Client: A tryptophan sits on one of the helices of this site, among charged and polar neighbours. The target is a DUF403 domain-containing protein from Coriobacteriia, possibly a single domain of it: MGTLSLNRIDHLLWLGRYLERAFTTQRFILTAYDRVADRALDDIDGDWKGQLVDLGFNCETETPLEFFQRCLFNRDNPSSVARSMDAAYDNAIACRDALGTESLGYIQMAVNALEASSASDSPLLDLQLVQDNIMAFKGCIDDFVVDDAARCLVKCGMTVERIDLCARLRYRLDGIPHEVDRLASRLDRTGASYSRQAVKELAAQTFDPAFPQNVDDKGLERMIACANGIFA

The starting binder is a nanobody, numbered sequentially along its chain: QVQLQESGGGLVQAGGSLRLSCAASGTTGSIGFMGWYRQAPGKEREFVATISLGGRTSYADSVKGRFTISRDNAKNTVYLQMNSLKPEDTAVYYCAVSRPPRPEFAYWGQGTQVTVSS

Backbone model:
């Protein structure tokens, strides 16, 4: 059993958060791209552009494909998928002792796959390998990370980010009650201090039988605040 | 609290070279992303280059092939090697760093002037 420092707790949580940010942002973009591809190239329909702008992407005069590629690959934007993957890798390096070589290798391979995709003639088609390596990392920490607290911190980080990001994107909201239940079951195993009040408020909002049909912008803002307040 | 000190700026003729350095101090914590931005008179601050802790770099198109970013993690120092300088590279150059776990540039230097004469 190991003693976790505050820096190590933060690195493991944000490793999980940045992996999930990269994963979910990619899935959202691919879904949006499929909708655009089903219509004319100039058909900019739906709220996906505004949703990505709300995450910190600038909407310039460009085609939808060009915009998606900037959201994926432009490392000078801290919100991009590429910057999120680099941030995940940097946090993982800080916790190499807890994660081990095999786990870190999958994150490295995900970053490498994203770099290869950015140079590809068909970059959006090549993104599946990035997602595969993130999923392999998740399986790898189950098999090879003996430190239960470290494993749970990474997974809680992933779940917190999924809740936050899905609320901001209004994306896959119907799965949030399951994510909150999963989060609650893991928190005591992290060994970290957390806000029980934030968890209680999040649960009360998302376990309402009318959720997500009853949620408005203020409700989404409260979900985001609660999720970010758990490990304050 | 992270403190940043740029050095290496100055006046140089077009076609010349300069090497900027930026040392981060004032903390025992890790330094994450490091980068360089620049601001010419009357213009907005613009991205020049960034480097992750793992060594992955990105460059603005206007400097690609001429500028090289690097870092020395033991010294918490980032460098910008600027070759084939042009008058349009004239600007105040700022270094920026993030601290894990966050990738956002939260700490900025005071800037160093680079002037490229024709």
């Amino acid at each position: 059993m190991g003693t976790l420092s505050l820096n190590r707790i933060d690195h493991l949580l944000w490793l999980g958060r940045y992996l999930e940010r990269a994963f979910t942002t990619q899935r959202f973009i691919l879904t949006a791209y499929d909708r655009v591809a089903d219509r004319a190239l100039d058909d900019i329909d739906g709220d996906w552009k505004g949703q990505l702008v709300d995450l910190g992407f600038n909407c310039e005069t460009e085609t939808p494909l060009e915009f998606f590629q900037r959201c994926l690959f432009n490392r000078d934007n801290p919100s991009s998928v590429a910057r999120s993957m680099d941030a995940a890798y940097d946090n993982a390096i800080a916790c190499r002792d807890a994660l081990g070589t095999e786990s870190l290798g999958y994150i490295q391979m995900a970053v490498n796959a994203l770099e290869a995709s950015s140079a590809s003639d068909s970059p959006l088609l090549d993104l599946q390998l990035v997602q595969d390596n993130i999923m392999a990392f998740k399986g790898c920490i189950d098999d090879f990370v003996v430190d239960d607290a470290a494993r749970c911190l990474v997974k809680c980080g992933m779940t917190v980010e999924r809740i936050d990001l899905c609320a901001r994107l209004r994306y896959r909201l119907d799965g949030i009650p399951h994510e909150v239940d999963r989060l609650a079951s893991r928190l005591d195993r992290t060994g970290a201090s957390y806000s029980r009040q934030a968890v209680k408020e999040l649960a009360a909002q998302t376990f309402d039988p009318a959720f997500p049909q009853n949620v408005d912008d203020k409700g989404l803002e409260r979900m985001i605040a609660c999720a970010n307040g758990i490990f304050a | 609290q992270v403190q940043l000190q740029e050095s290496g700026g100055g006046l140089v003729q077009a076609g010349g070279s300069l090497r900027l350095s930026c040392a981060a101090s004032g903390t025992t914590g890790s330094i994450g992303f490091m980068g360089w931005y620049r601001q010419a008179p009357g213009k907005e601050r613009e991205f020049v280059a960034t480097i992750s802790l793992g060594g992955r770099t990105s460059y603005a198109d206007s400097v690609k092939g001429r500028f090289t970013i690097s870092r020395d993690n033991a010294k918490n120092t980032v460098y910008l090697q600027m070759n084939s300088l042009k008058p349009e590279d004239t600007a105040v150059y700022y270094c920026a760093v993030s601290r894990p776990p966050r990738p956002e540039f939260a700490y900025w230097g005071q800037g160093t002037q680079v002037t490229v004469s024709s």

How do they meet?

Consultant: The binder's CDR1 lies against target Arg83, Asp86 and Ala87, its CDR2 hydrogen-bonds to target Asp90, and its CDR3 reaches that tryptophan, Trp14. These structures, and every verdict on whether binding rises, falls or holds, are computed rather than measured.

Client: What does the binder mutation p.Gly54Glu do in CDR2?

Consultant: It ranks better than the start and becomes the running best. Glycine offers a backbone hydrogen bond to target Asp90, whereas glutamate rests against target Tyr89 and Ile93. That packing may offset the like charge of Asp90 nearby, at least in this setting.

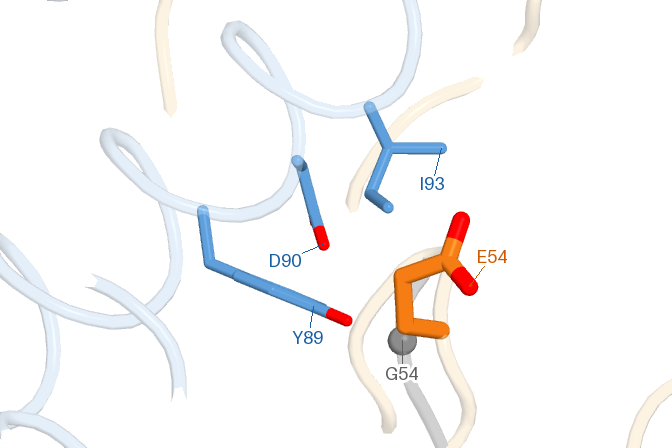
Binder p.Gly54Glu, with the old residue gray, the new one orange, and target Tyr89, Asp90 and Ile93 blue. Dashes in these pictures mark polar contacts in a single prediction; a bond that most other predictions lack is treated as absent in the text.

Client: And p.Pro100Leu in CDR3?

Consultant: This variant is predicted to bind more tightly, so leucine stays. It keeps proline's contact with target His11 and extends to target Asp90, probably filling the space between them better. Binder Glu54 also gains a backbone hydrogen bond to Asp90.

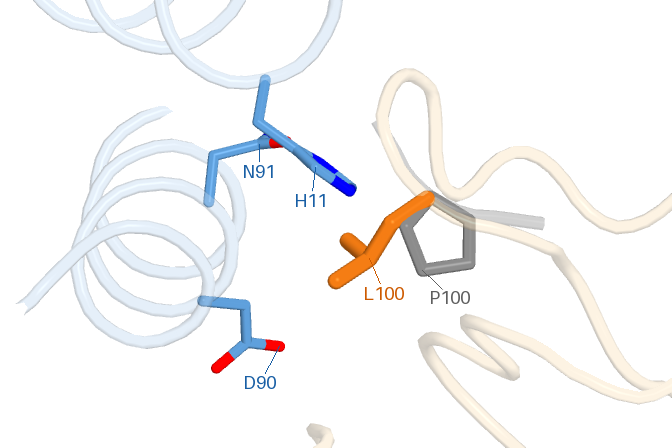
Binder p.Pro100Leu with target His11, Asp90 and Asn91.

Client: What about its neighbour, p.Pro101Glu?

Consultant: It ranks worse and is dropped. Proline lies against target Asp10 and Trp14, with its backbone bonded to target Asn91. Glutamate still touches Trp14, but the backbone bond moves to target Tyr18, and its negative charge approaches Asp10, which likely repels it.

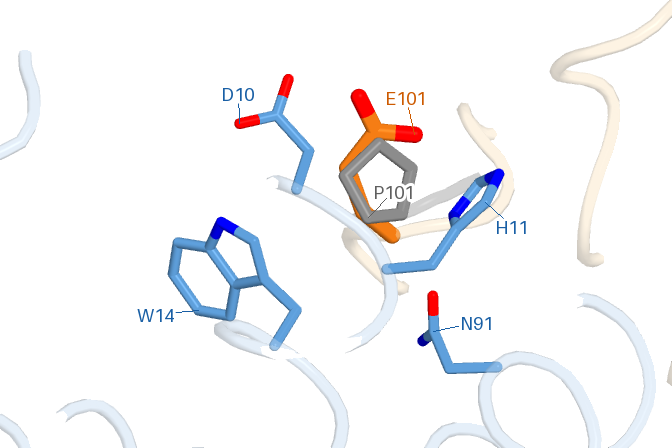
Binder p.Pro101Glu with target Asp10, His11, Trp14 and Asn91.

Client: How does p.Glu54Gly + p.Arg99Leu + p.Leu100Pro + p.Arg102Ala fare?

Consultant: It underperforms the running best by a wide margin in silico. The reversions remove packing on target Tyr89, Ile93 and Asp90, and binder Ala102 loses arginine's contact with target Trp14. Position 99 has no steady target contact either way. The loss cannot be assigned to any single mutation.

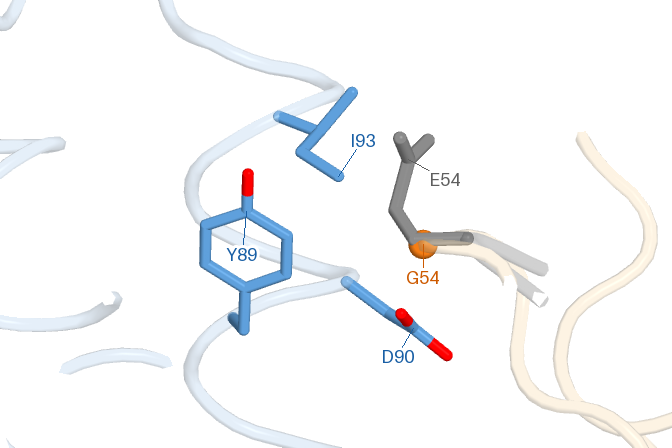
Binder p.Glu54Gly with target Tyr89, Asp90 and Ile93.

Client: And p.Gly29Glu + p.Ser30Ile + p.Arg102Lys + p.Pro103Gly, across CDR1 and CDR3?

Consultant: Together they are predicted to boost binding, and all four carry forward. Binder Ile30 reaches target Leu4, where serine only grazed target His11. Binder Gly103 trades proline's packing on target Tyr18 and Ala87 for backbone hydrogen bonds to target Tyr18 and Arg83. Lysine preserves the contact with target Trp14, while binder Glu29 finds no lasting partner. This variant alone cannot apportion the credit.

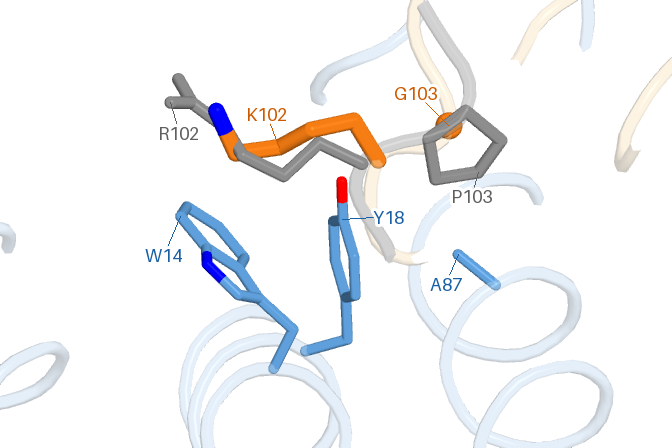
Binder p.Arg102Lys + p.Pro103Gly with target Trp14, Tyr18 and Ala87.

Client: What happens with p.Arg99Gly in CDR3?

Consultant: It is predicted to bind much more weakly, so arginine stays. Neither residue steadily touches the target, so direct contacts don't explain this. The hydrogen bond from binder framework Tyr37 to target Asp76 disappears, hinting that arginine supports the binder's shape or orientation.

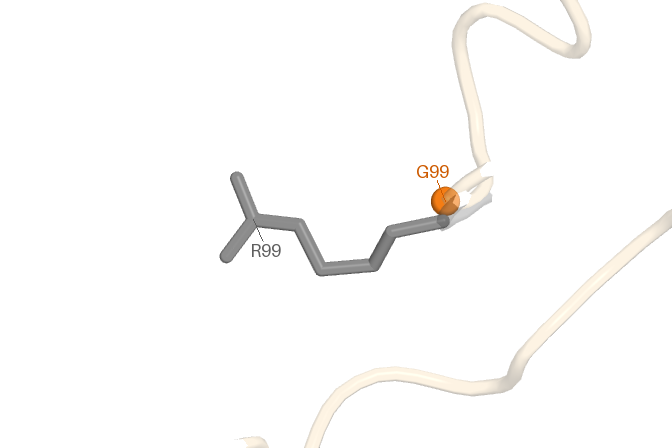
Binder p.Arg99Gly, with no target residue near enough to draw.

Client: What about an aromatic ring, p.Pro101Phe?

Consultant: That ranks far worse than the running best. Phenylalanine still meets target Asp10 and Trp14 but loses target His11, and the backbone bond shifts from target Asn91 to Tyr18. Binder Leu100 also leaves Asn91. Proline's compact, rigid ring may be what seats this stretch of loop.

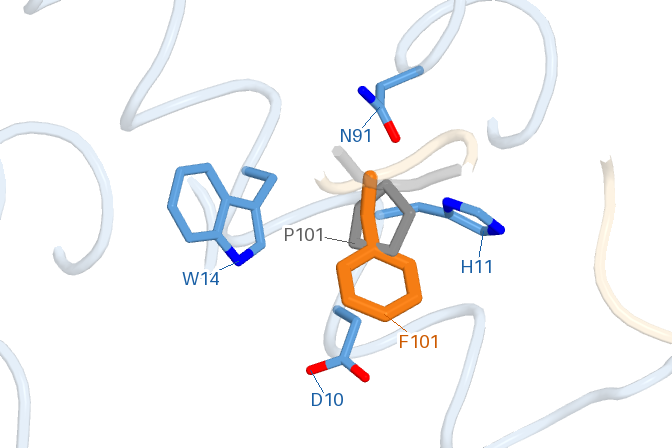
Binder p.Pro101Phe with target Asp10, His11, Trp14 and Asn91.

Client: And the isomer swap p.Leu100Ile?

Consultant: It is predicted to diminish binding sharply, and leucine is retained. Isoleucine keeps target His11 and Asp90 but misses Asn91, and binder Glu54 loses its backbone bond to Asp90. Branching closer to the backbone apparently fits poorly, despite similar hydrophobicity.

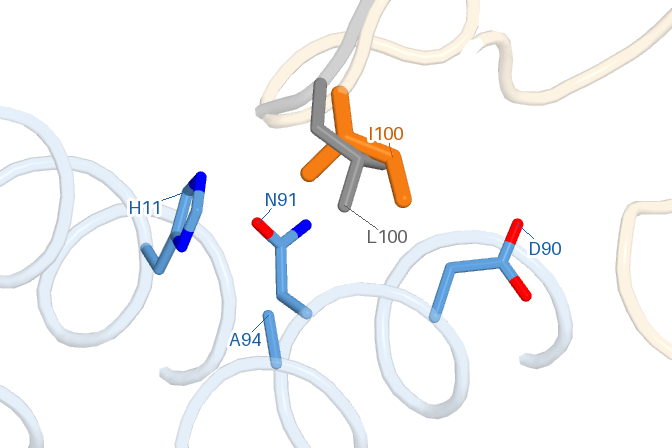
Binder p.Leu100Ile with target His11, Asp90, Asn91 and Ala94.

Client: How about p.Glu29Thr + p.Ile30Leu + p.Glu54Ile + p.Pro101Thr?

Consultant: The combination ranks far worse, and none of it is kept. Binder Leu30 loses target Leu4, and binder Thr29 merely brushes target Asn7. Binder Ile54 still lies on target Tyr89 and Ile93 but lacks the bond to Asp90. Binder Thr101 preserves proline's packing, though its backbone bonds to target Trp14 instead of Asn91. Any of these could contribute.

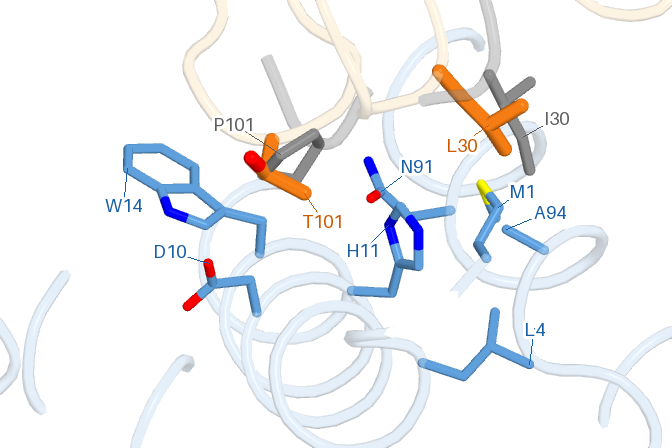
Binder p.Ile30Leu + p.Pro101Thr with target residues including Leu4, His11, Trp14 and Asn91.

Client: What does p.Phe33Tyr do in CDR1?

Consultant: It underperforms badly in silico and is set aside. Phenylalanine spans target Arg83, Asp86 and Ala87. Tyrosine gains a hydrogen bond to Asp86 but loses Ala87, and binder Arg56 comes off Asp86. Accommodating the hydroxyl may cost more than the new bond repays.

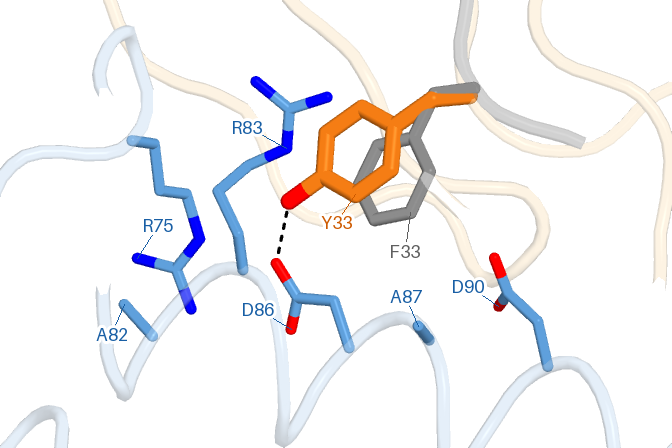
Binder p.Phe33Tyr with target residues including Arg83, Asp86 and Ala87.

Client: And the reversion p.Ile30Ser by itself?

Consultant: This variant is predicted to bind far more weakly, so isoleucine remains. Serine gives up target Leu4 with no steady replacement, and binder Pro101 loses target His11. Isolating the position suggests that its hydrophobic contact matters.

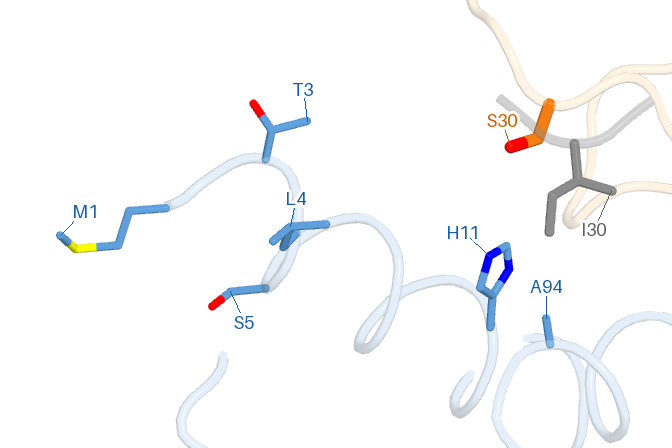
Binder p.Ile30Ser with target residues including Leu4, His11 and Ala94.

Client: What about p.Leu100Asn?

Consultant: It ranks far worse than the running best. Asparagine is about leucine's size but polar, and it holds only target His11, losing Asp90 and Asn91. This spot seems to need a nonpolar side chain of leucine's shape, even though polar residues line it.

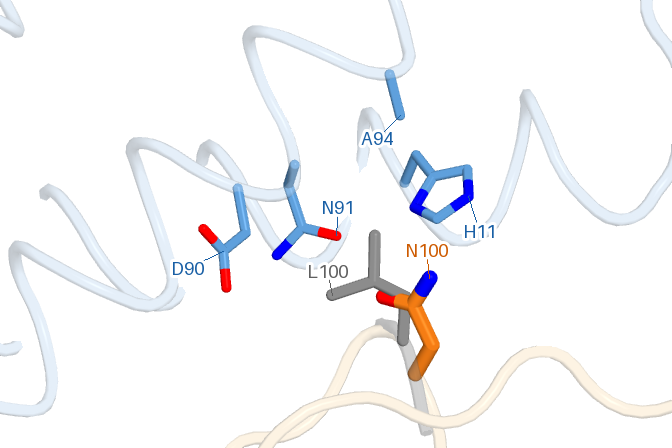
Binder p.Leu100Asn with target His11, Asp90, Asn91 and Ala94.

Client: And p.Phe33Val?

Consultant: Valine is predicted to diminish binding and is not adopted. It only skims target Asp90, abandoning the ring's contacts with target Arg83, Asp86 and Ala87. It is probably too short to cover that helix face.

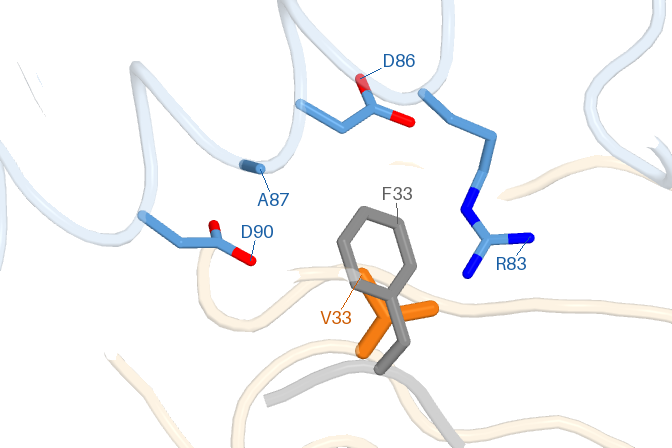
Binder p.Phe33Val with target Arg83, Asp86, Ala87 and Asp90.

Client: How does p.Glu54Gly do alone?

Consultant: It outperforms the running best in silico and takes its place. Glycine gives up packing on target Tyr89 and Ile93, keeps the backbone bond to target Asp90, and removes the like charge beside it. Glutamate is favored in the starting design, so the balance between packing and repulsion may depend on the other loops. The contacts don't settle why it reverses.

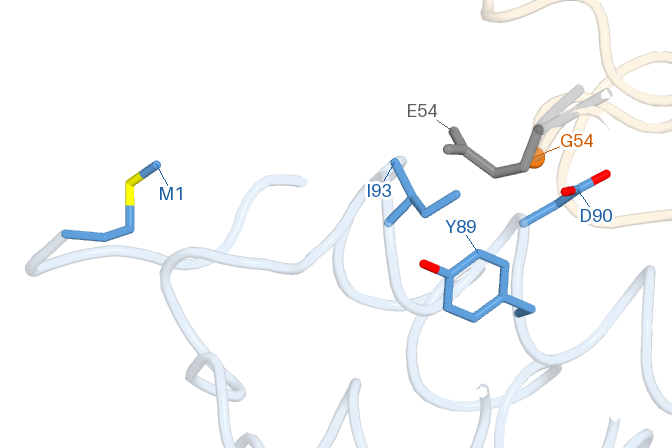
Binder p.Glu54Gly with target residues including Tyr89, Asp90 and Ile93.

Client: And p.Gly103Pro?

Consultant: That ranks worse, so glycine stays. Proline regains packing on target Tyr18 and Ala87 and keeps the backbone bond to target Arg83, but loses the one to Tyr18. Binder Tyr37 also lets go of target Asp76. Those hydrogen bonds appear to be worth more than the packing.

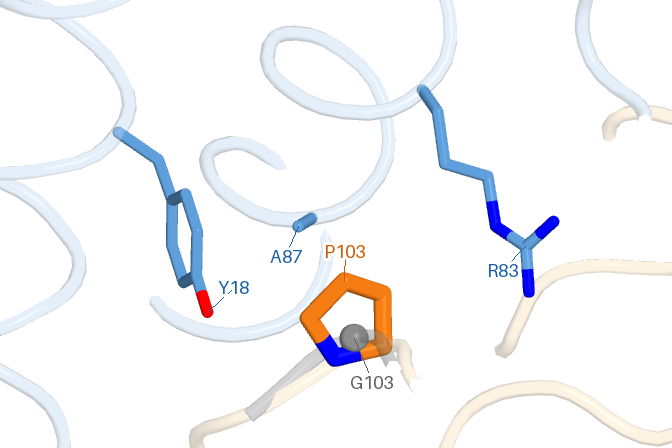
Binder p.Gly103Pro with target Tyr18, Arg83 and Ala87.

Client: What about p.Ser58Leu in CDR2?

Consultant: It is predicted to bind much more weakly and is discarded. Serine sits against target Arg75. Leucine also reaches target Asp76, but binder Arg56 loses its contact with Arg75, so the extra bulk may disturb its neighbours.

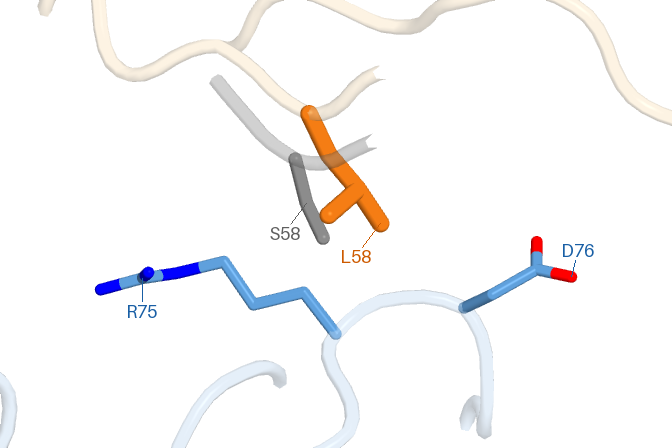
Binder p.Ser58Leu with target Arg75 and Asp76.

Client: And the smaller p.Ser58Val?

Consultant: Valine also ranks far worse than the running best. It touches target Arg75 as serine does, while binder Arg56 slips off target Asp86. Both replacements suggest that this charged target loop prefers a small, polar partner.

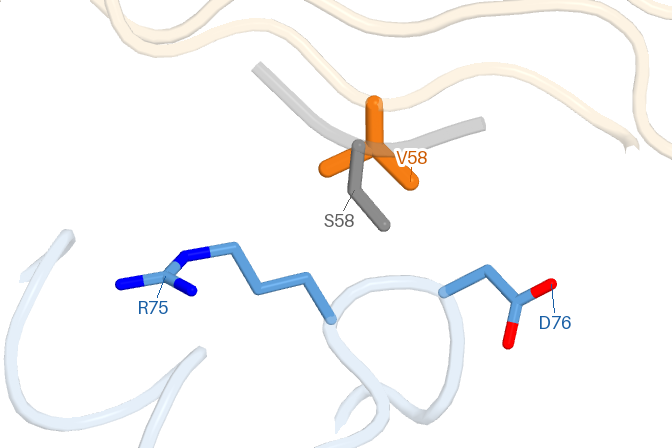
Binder p.Ser58Val with target Arg75 and Asp76.

Client: Which design is best overall?

Consultant: The one carrying p.Gly29Glu + p.Ser30Ile + p.Pro100Leu + p.Arg102Lys + p.Pro103Gly, with position 54 back at glycine. It ranks far better than the start, and its interface is predicted with confidence: QVQLQESGGGLVQAGGSLRLSCAASGTTEIIGFMGWYRQAPGKEREFVATISLGGRTSYADSVKGRFTISRDNAKNTVYLQMNSLKPEDTAVYYCAVSRLPKGEFAYWGQGTQVTVSS

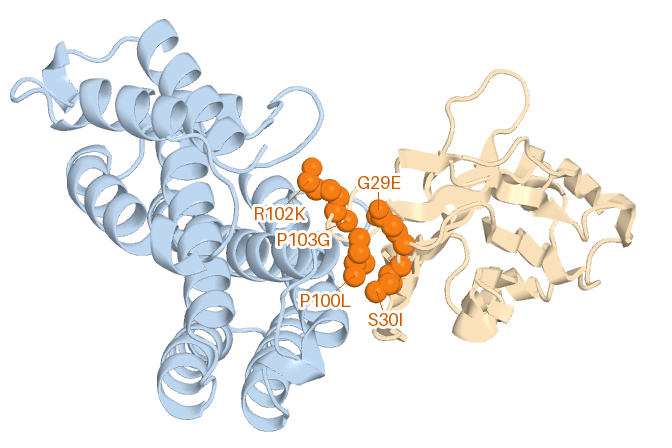
The whole complex, with the target pale blue, the binder pale orange, and side chains that differ from the start as orange spheres.

Client: So what does this target want from a binder?

Consultant: The predictions favor closely fitted nonpolar side chains: binder Ile30 on target Leu4, binder Phe33 across target Arg83, Asp86 and Ala87, and binder Leu100 and Pro101 over target His11, Trp14 and Asn91. They also favor backbone hydrogen bonds, from binder Gly54 to target Asp90 and from binder Gly103 to target Tyr18 and Arg83, though the choice at 54 depends on context. Binder Ser58 is best left small and polar, and Arg99 is worth keeping despite lacking a steady target contact. Binder Glu29 and Lys102 are never isolated, so their value is uncertain.

On the binder, the predictions argue against acid or bulk at 101, early branching or polarity at 100, a hydroxyl or a short side chain at 33, and larger hydrophobic residues at 58.